# Side-chain changes at the interface of a minibinder and a transcriptional regulator

The target was a transcriptional regulator, possibly a single domain of the full protein, with the sequence: MRPDTAVATTQEPRQNADNGFDTWRALQKATDKKRADILADIVGHPKGMPSVEELEYMNPPLSDDAIRRHLKTLEGVDVVREREFEPGERLRDYPYKFYELTETARDLFDRNGLFPEDAWRRQYRAVEKTARIREIEEMPRPET

Its binding site was mostly helical, with adjoining loops, and mixed hydrophobic, polar and charged side chains. The starting design was a 92-residue minibinder: NESQEEAAEKGFDIEELYSEDDQNKLQVLLVYRFEKIAEELGLVEKIDEDEEDELQLKAFEKLMSILEKEEFENKEEIFKLIDKVIKEALSQ

Backbone model:
Amino acid sequence: MRPDTAVATTQEPRQNADNGFDTWRALQKATDKKRADILADIVGHPKGMPSVEELEYMNPPLSDDAIRRHLKTLEGVDVVREREFEPGERLRDYPYKFYELTETARDLFDRNGLFPEDAWRRQYRAVEKTARIREIEEMPRPET
Amino acid sequence: NESQEEAAEKGFDIEELYSEDDQNKLQVLLVYRFEKIAEELGLVEKIDEDEEDELQLKAFEKLMSILEKEEFENKEEIFKLIDKVIKEALSQ
Repeated sequence: MRPDTAVATTQEPRQNADNGFDTWRALQKATDKKRADILADIVGHPKGMPSVEELEYMNPPLSDDAIRRHLKTLEGVDVVREREFEPGERLRDYPYKFYELTETARDLFDRNGLFPEDAWRRQYRAVEKTARIREIEEMPRPET
Repeated sequence: NESQEEAAEKGFDIEELYSEDDQNKLQVLLVYRFEKIAEELGLVEKIDEDEEDELQLKAFEKLMSILEKEEFENKEEIFKLIDKVIKEALSQ
């Protein structure tokens, strides 16, 4: 039996856990304070798929490089994934790479009460944005 | 815009995390508390990310080891234990 037990170590394999998704590492990386702020913005974004430029605008203490490093970390644990316009669909001087939650991460967060969409969408919408950030927000996103 | 840190802290309601018997919620609280305690102790810029990851894992393993061996009557005792294992890990 199982899931009600109060105690296990992170080194013990979970029953029926298949490869590819390490819940311990995913939660560890997702709940770091700075990465949690980025994830809240991904969840709160009207299209669920911000660019780095939008994330940098929303997180002024973090540089472009820091945001890219955090996104790489989150990709490495399958919490976010990158979506990219095909070369012929790209607009010069506009973002063409965007980031969204994986389905696995959305399920994990929902089961654990993390990153509720309604709350974060309200907070994201309330932020005053420049004309450029509003323009990027309204751009279509790459098709899945 | 208010700090994204404050918004993230509101998203981790401690009572919701402790309303379920779930190691995942204990982990989330431990990682959250770890970052707060490290900040309070002035250690944020002294610990790189790999070291922070390792210390968080050590603290969590210690927490689980203690919980495996003892029974606790309320969440406050567990909260105090979480802070204790974090401070022990950070004092290395």

All structures and outcomes were computed rather than measured, with the effect of each change judged from a predicted complex. Each mutant was made from the working design, the best up to that point, and compared with it.

## The helical face and its surroundings

The first mutant was A7M+D53L. Binder Ala7 had no consistent contact, whereas Asp53, in helix 3, packed against target Gln28, hydrogen-bonded to it through the backbone and formed a salt bridge with target Lys29. Predicted binding was weaker, and the binder could not be placed reliably. The lost charge pair is a plausible cause, although the two changes were not separated.

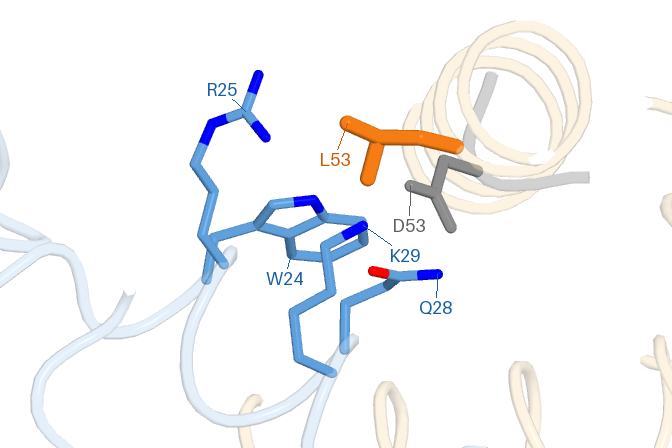
D53L beside target Gln28 and Lys29, with the old side chain in gray, the new one in orange and target residues in blue. Here and below, any dashes link polar atoms that lie close in one sampled model; the description keeps to bonds found in a majority of the models.

Q4E altered a helix 1 glutamine that had no regular partner on the target. Predicted binding was essentially unchanged, and Gln4 was retained. In a shifted pose, Glu4 lay against target Leu114 and Phe115 and hydrogen-bonded to Trp120, but these contacts brought no evident advantage.

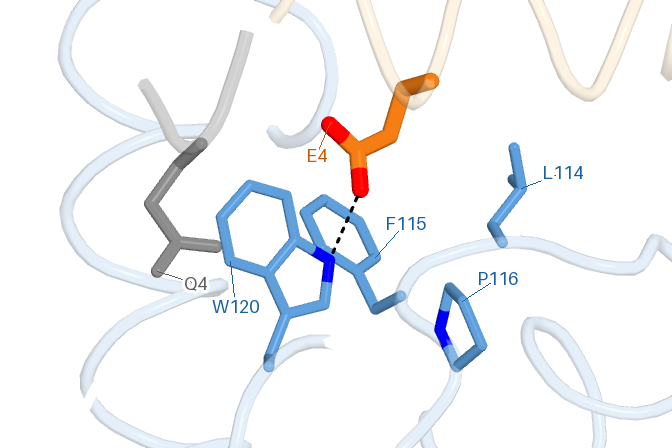
Q4E near target Leu114, Phe115 and Trp120, with the old binder overlaid on the new pose.

E39S+Q56K replaced binder Glu39, which paired with target Lys33, and binder Gln56, which hydrogen-bonded to target Gln28. The mutant scored below the working design and gave no dependable pose. Removing an acid and adding a base may both have been unsuitable beside this lysine-bearing stretch of the target.

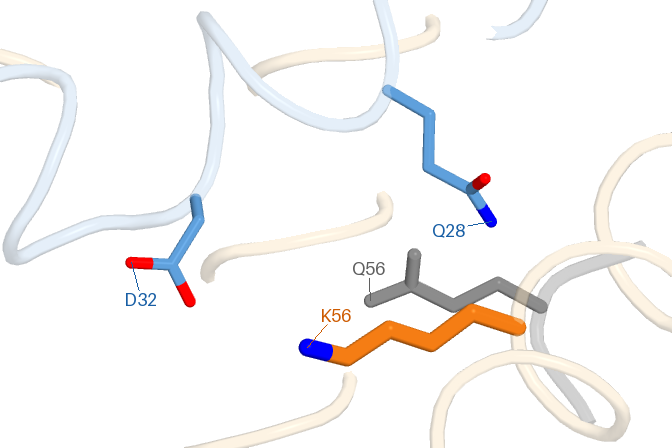
Q56K overlaid on the earlier pose, near target Gln28 and Asp32.

In helix 2, Q23L exchanged a glutamine without lasting target contacts for leucine. Predicted affinity was lower, and the binder's placement became uncertain. No lost contact accounts for this result.

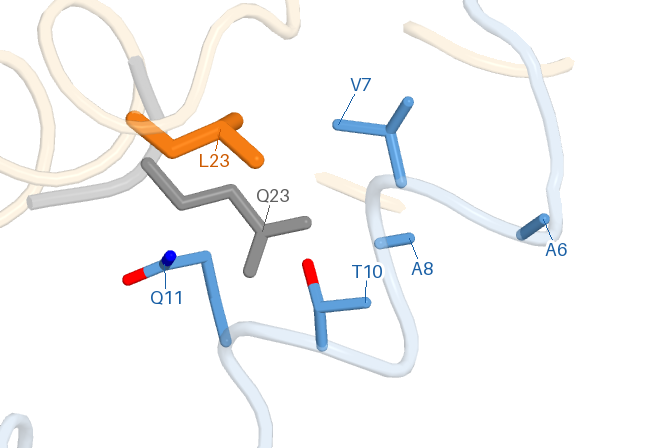
Q23L with target Ala6, Val7 and Ala8.

F12Y added a hydroxyl to a binder loop residue that did not engage the target. It scored about level with the working design and was not adopted. Although the pose moved, the tyrosine also found no partner, which may explain the lack of effect.

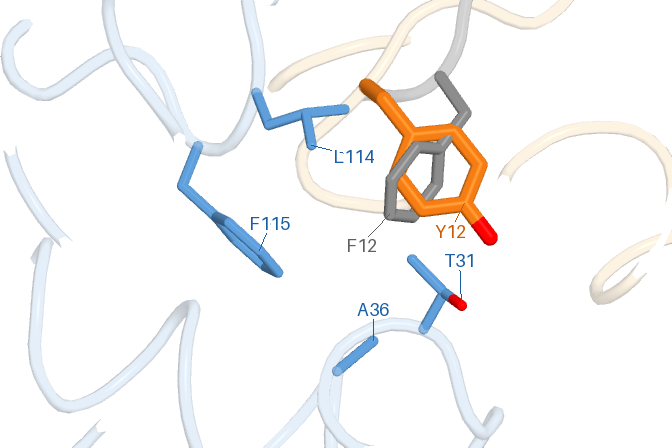
F12Y with target Thr31, Ala36, Leu114 and Phe115.

Q23M+Q27R changed the non-contacting binder Gln23 together with Gln27, which rested on target Trp24 and Leu27 and hydrogen-bonded to the Trp24 backbone. Predicted binding was reduced, with no well-defined complex. A long, charged arginine may fit poorly where the amide sat, but the methionine could also have contributed.

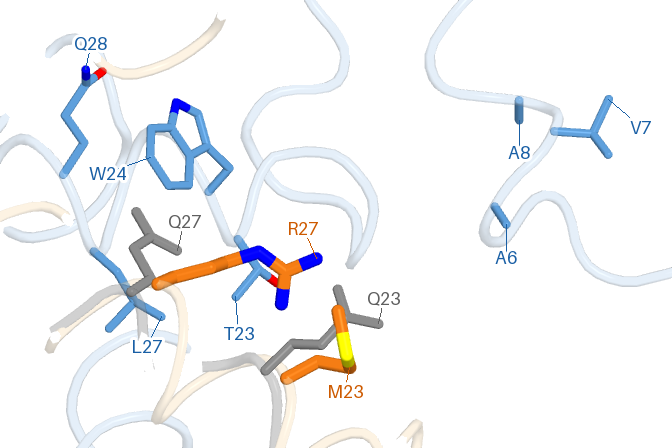
Q23M+Q27R with target Val7, Trp24, Leu27 and Gln28.

F12Q+K25Y combined a change at the unengaged binder Phe12 with one at Lys25, which lay against target Asn112. This pair weakened predicted binding and left the pose unresolved. Either a bulky ring beside Asn112 or the loss of a hydrophobic group from the binder might have been responsible.

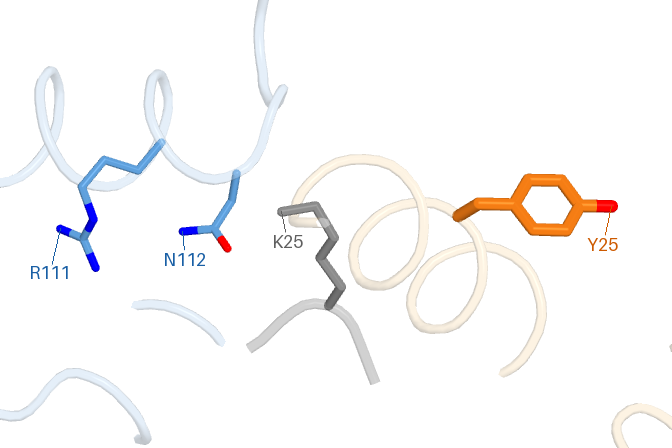
K25Y overlaid on the earlier pose, beside target Arg111 and Asn112.

M64A truncated a helix 3 methionine with no persistent target contact. The mutant scored below the working design, still the starting sequence, and could not be docked with confidence. The contacts offer no explanation, though the methionine may have supported the binder's own fold.

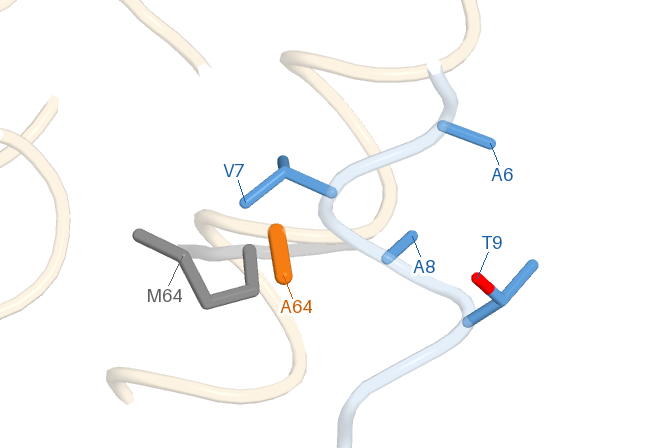
M64A with target Ala6, Val7, Ala8 and Thr9.

## Around the charged segment of the target

E35Q neutralized binder Glu35, which hydrogen-bonded to the backbone of target Lys33 while lying against the similarly charged target Asp32. Predicted binding was stronger, and this mutant became the working design. Gln35 preserved both contacts in an adjusted pose, and binder Asn1 reached target Lys33. The amide probably relieved repulsion between two acids while conserving the side chain's size and capacity to hydrogen-bond.

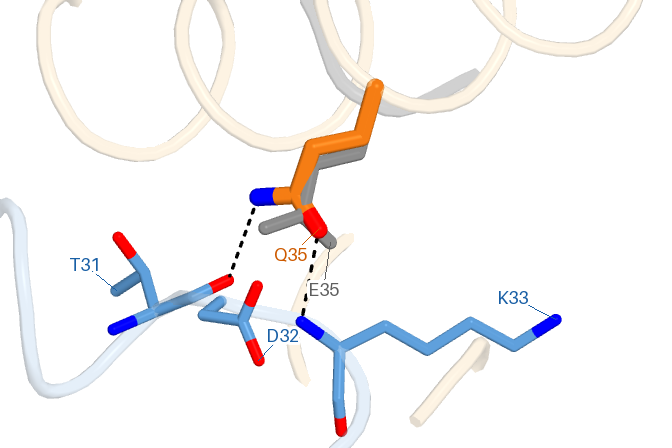
E35Q beside target Thr31, Asp32 and Lys33.

V28L+D53N enlarged binder Val28, which touched target Thr31 and Leu114, and neutralized Asp53, the partner of target Gln28 and Lys29. Predicted affinity was lower. Asn53 held on to Gln28 but lost the salt bridge, while the new leucine met target Leu27, Asn112 and Leu114. As the pose shifted, binder Asn24, Val31 and Gln35 lost packing against target Asn112, Thr31 and Asp32, respectively. Extra bulk, missing charge or both could have been the cause.

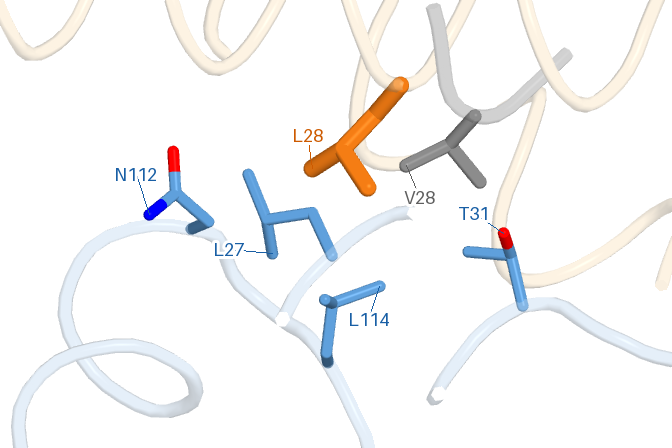
V28L among target Leu27, Thr31, Asn112 and Leu114.

E49Y+E61L replaced two helix 3 acids: Glu49, which formed salt bridges with target Lys29 and Arg35, and Glu61, which had no steady partner. Predicted binding was far weaker, and no reliable pose emerged. Suspicion fell on the lost bridges, although this pair alone could not establish that.

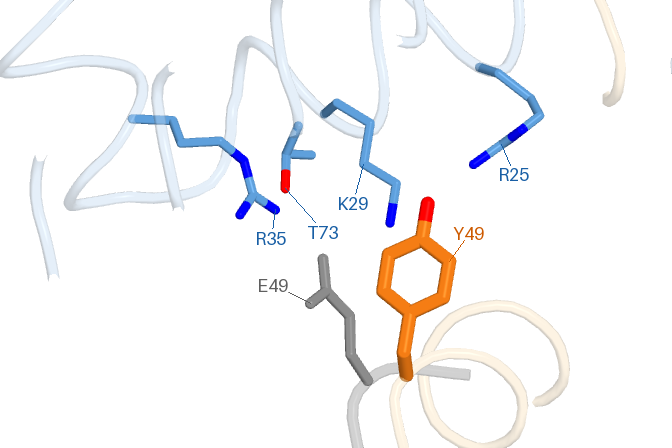
E49Y overlaid on the earlier pose, near target Lys29 and Arg35.

## The binder's amino terminus and central contacts

S3T+A8V changed binder Ser3, which grazed target Trp120, and Ala8, which made no regular contact. Predicted binding improved, and both changes were carried forward. In the shifted pose, Thr3 had no stable partner and Val8 brushed target Asn112 and Leu114, while binder Asn1 and Asn24 lost their packing on target Lys33 and Asn112. Valine may have offered useful hydrophobic surface, but such light contacts do not clearly explain the gain or assign it to either change.

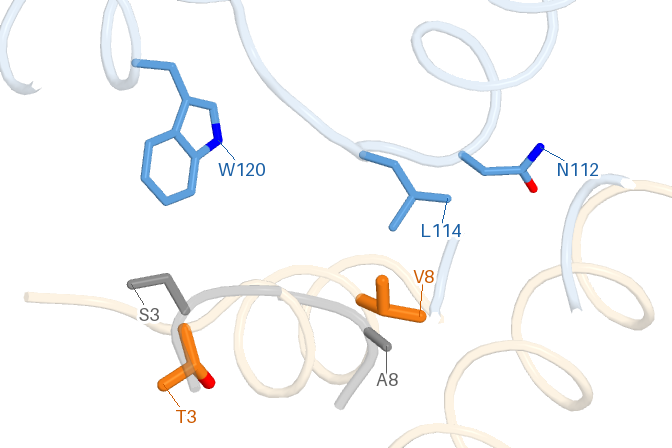
S3T+A8V with target Asn112, Leu114 and Trp120.

D53T replaced, on its own, the binder aspartate that contacted target Gln28 and Lys29. The mutant scored below the working design. The pose moved, and Thr53 packed against and hydrogen-bonded to Gln28 without pairing with Lys29. Every mutant that removed this charge had lost ground, suggesting that polarity alone was insufficient here.

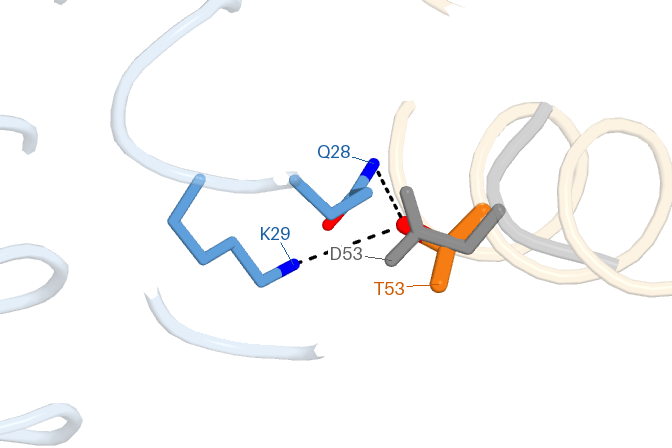
D53T beside target Gln28 and Lys29.

K25V put a short, branched side chain in place of the binder lysine resting on target Asn112. Predicted affinity was about the same, so Lys25 stayed. Valine only skimmed Asn112, but the pose shifted and binder Asn24 regained its packing there, perhaps in compensation.

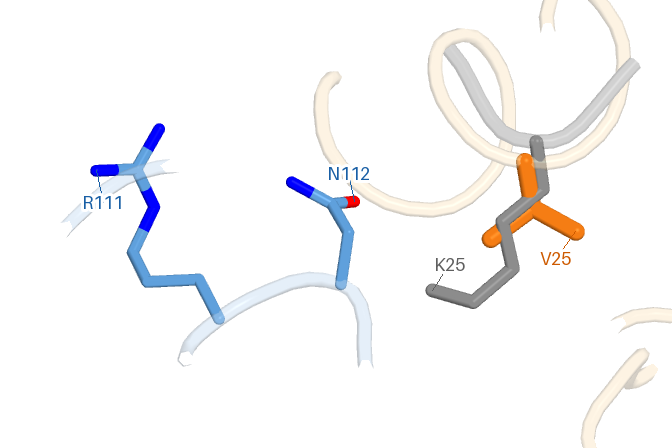
K25V beside target Arg111 and Asn112.

E49M substituted a flexible, uncharged side chain for the binder glutamate bridging target Lys29 and Arg35. Predicted binding was greatly reduced, and the model settled on no trustworthy arrangement. Because this change stood alone, it strengthened the inference that the two basic residues need an acidic partner, which neither methionine nor tyrosine provides.

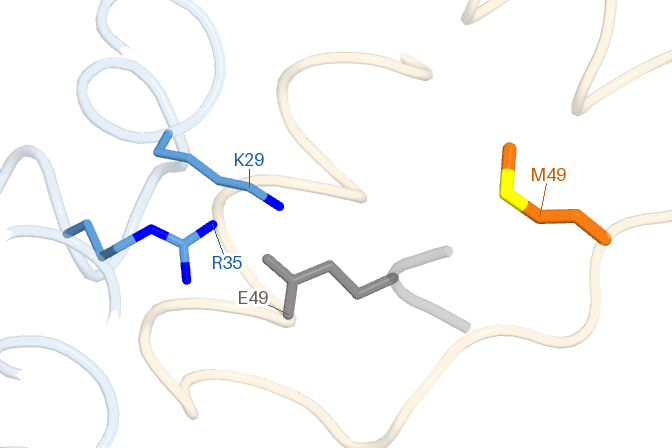
E49M overlaid on the earlier pose, beside target Lys29 and Arg35.

Q27Y introduced a ring where binder Gln27 touched target Trp24 and Leu27 and bonded to the Trp24 backbone. It scored far below the working design. Tyr27 packed against target Trp24 and Gln28 and hydrogen-bonded to the latter, while binder Tyr18 reached target Arg2 and Pro3. However, the backbone bond and Leu27 contact disappeared, and binder Leu57 parted from Trp24. As the arginine mutant had hinted, this position probably depends on glutamine's particular size and bonding geometry.

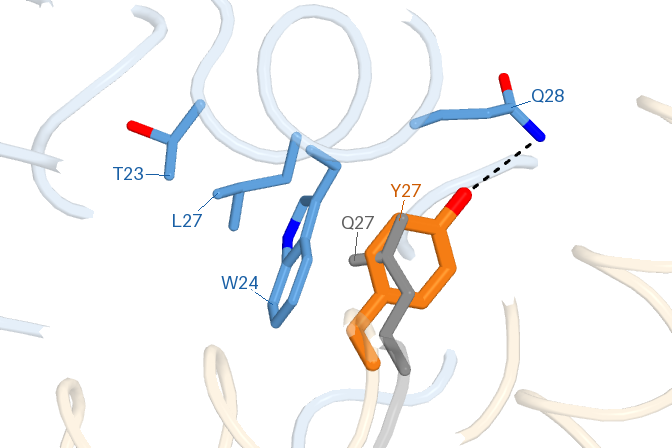
Q27Y among target Thr23, Trp24, Leu27 and Gln28.

Q56N shortened by one methylene the binder side chain that hydrogen-bonded to target Gln28. Predicted affinity was much lower, and no pose could be assigned with confidence. Taken with the earlier lysine mutant, this suggested a need for both an amide and the reach to position it.

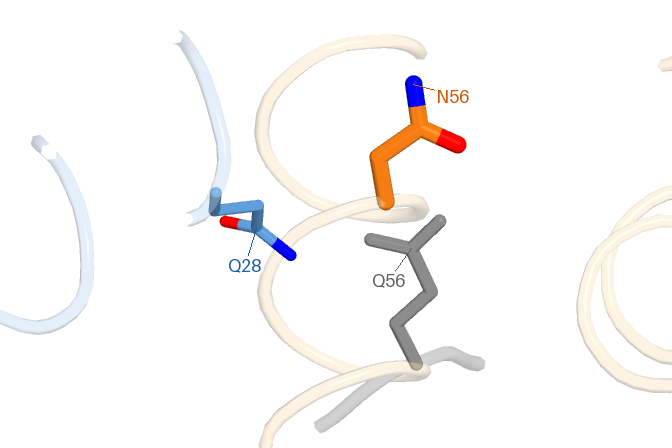
Q56N overlaid on the earlier pose, beside target Gln28.

## Helix 1 and the target loop around Gly113

G11M+L41R changed binder Gly11 in helix 1 and Leu41 in helix 2, neither of which consistently touched the target. Predicted affinity was higher, and both entered the working design. Met11 packed against target Asn112 and Gly113, binder Asp21 met target Arg111, and binder Lys25 gained a hydrogen bond to Asn112. Methionine may have filled open space and steadied the helix. Arg41 found no target partner, but an indirect contribution cannot be excluded.

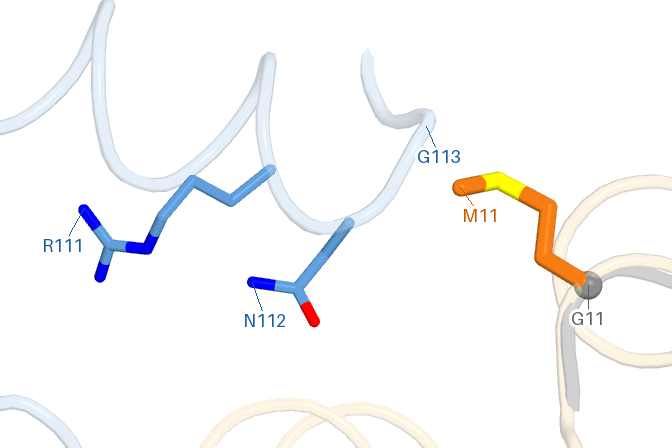
G11M near target Arg111, Asn112 and Gly113, with the old binder overlaid on the new pose.

A7R lengthened binder Ala7, one helical turn from Met11 and still without a regular contact. Predicted binding was stronger, and the change was kept. Arg7 hydrogen-bonded to the backbone of target Gly113 and lay against Pro116, while binder Gln4 gained packing on target Trp120. Arginine's length probably let it span the gap and donate a hydrogen bond to an exposed loop carbonyl. The earlier methionine here had been coupled to D53L, so its own effect remained unknown.

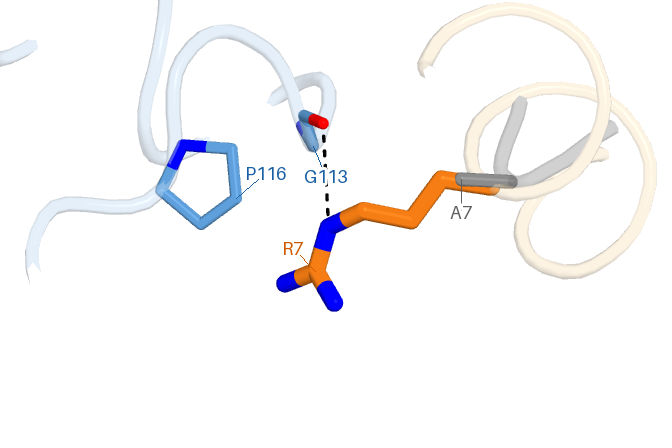
A7R beside target Gly113 and Pro116.

## The interface as a whole

The best design carried S3T+A7R+A8V+G11M+E35Q+L41R. Its predicted binding was far stronger than that of the starting design, and its interface was modelled with confidence.

Its sequence was: NETQEERVEKMFDIEELYSEDDQNKLQVLLVYRFQKIAEERGLVEKIDEDEEDELQLKAFEKLMSILEKEEFENKEEIFKLIDKVIKEALSQ

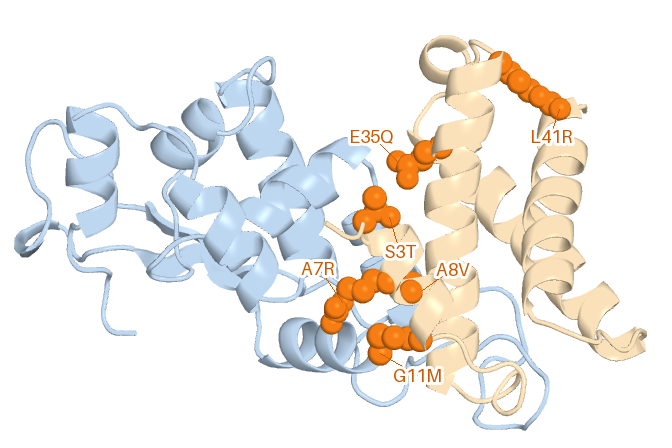
The final complex, with the target in pale blue, the binder in pale orange and side chains that differ from the start as orange spheres.

The predictions favored a binder whose helices 2 and 3 matched the target's charges and hydrogen-bonding groups closely. This meant acids at binder positions 49 and 53, facing the basic patch of target Lys29 and Arg35, but a neutral amide at position 35, beside target Asp32. Glutamine was preferred at binder positions 27 and 56, reaching the target's Trp24 backbone and Gln28. Around these, binder Val28 and Val31 covered target Thr31, binder Leu57 and Phe60 covered target Trp24, and binder Glu39 paired with target Lys33, although none of these was tested individually.

The predictions also favored larger side chains on helix 1, facing the target from Asn112 to Pro116: a long hydrogen-bond donor at binder position 7 and, less certainly, hydrophobic residues at 8 and 11. They disfavored neutralizing binder Glu49 or Asp53, enlarging Gln27 and shortening Gln56. Q23L and M64A showed that even residues without steady target contacts could not always be replaced without a cost to predicted binding.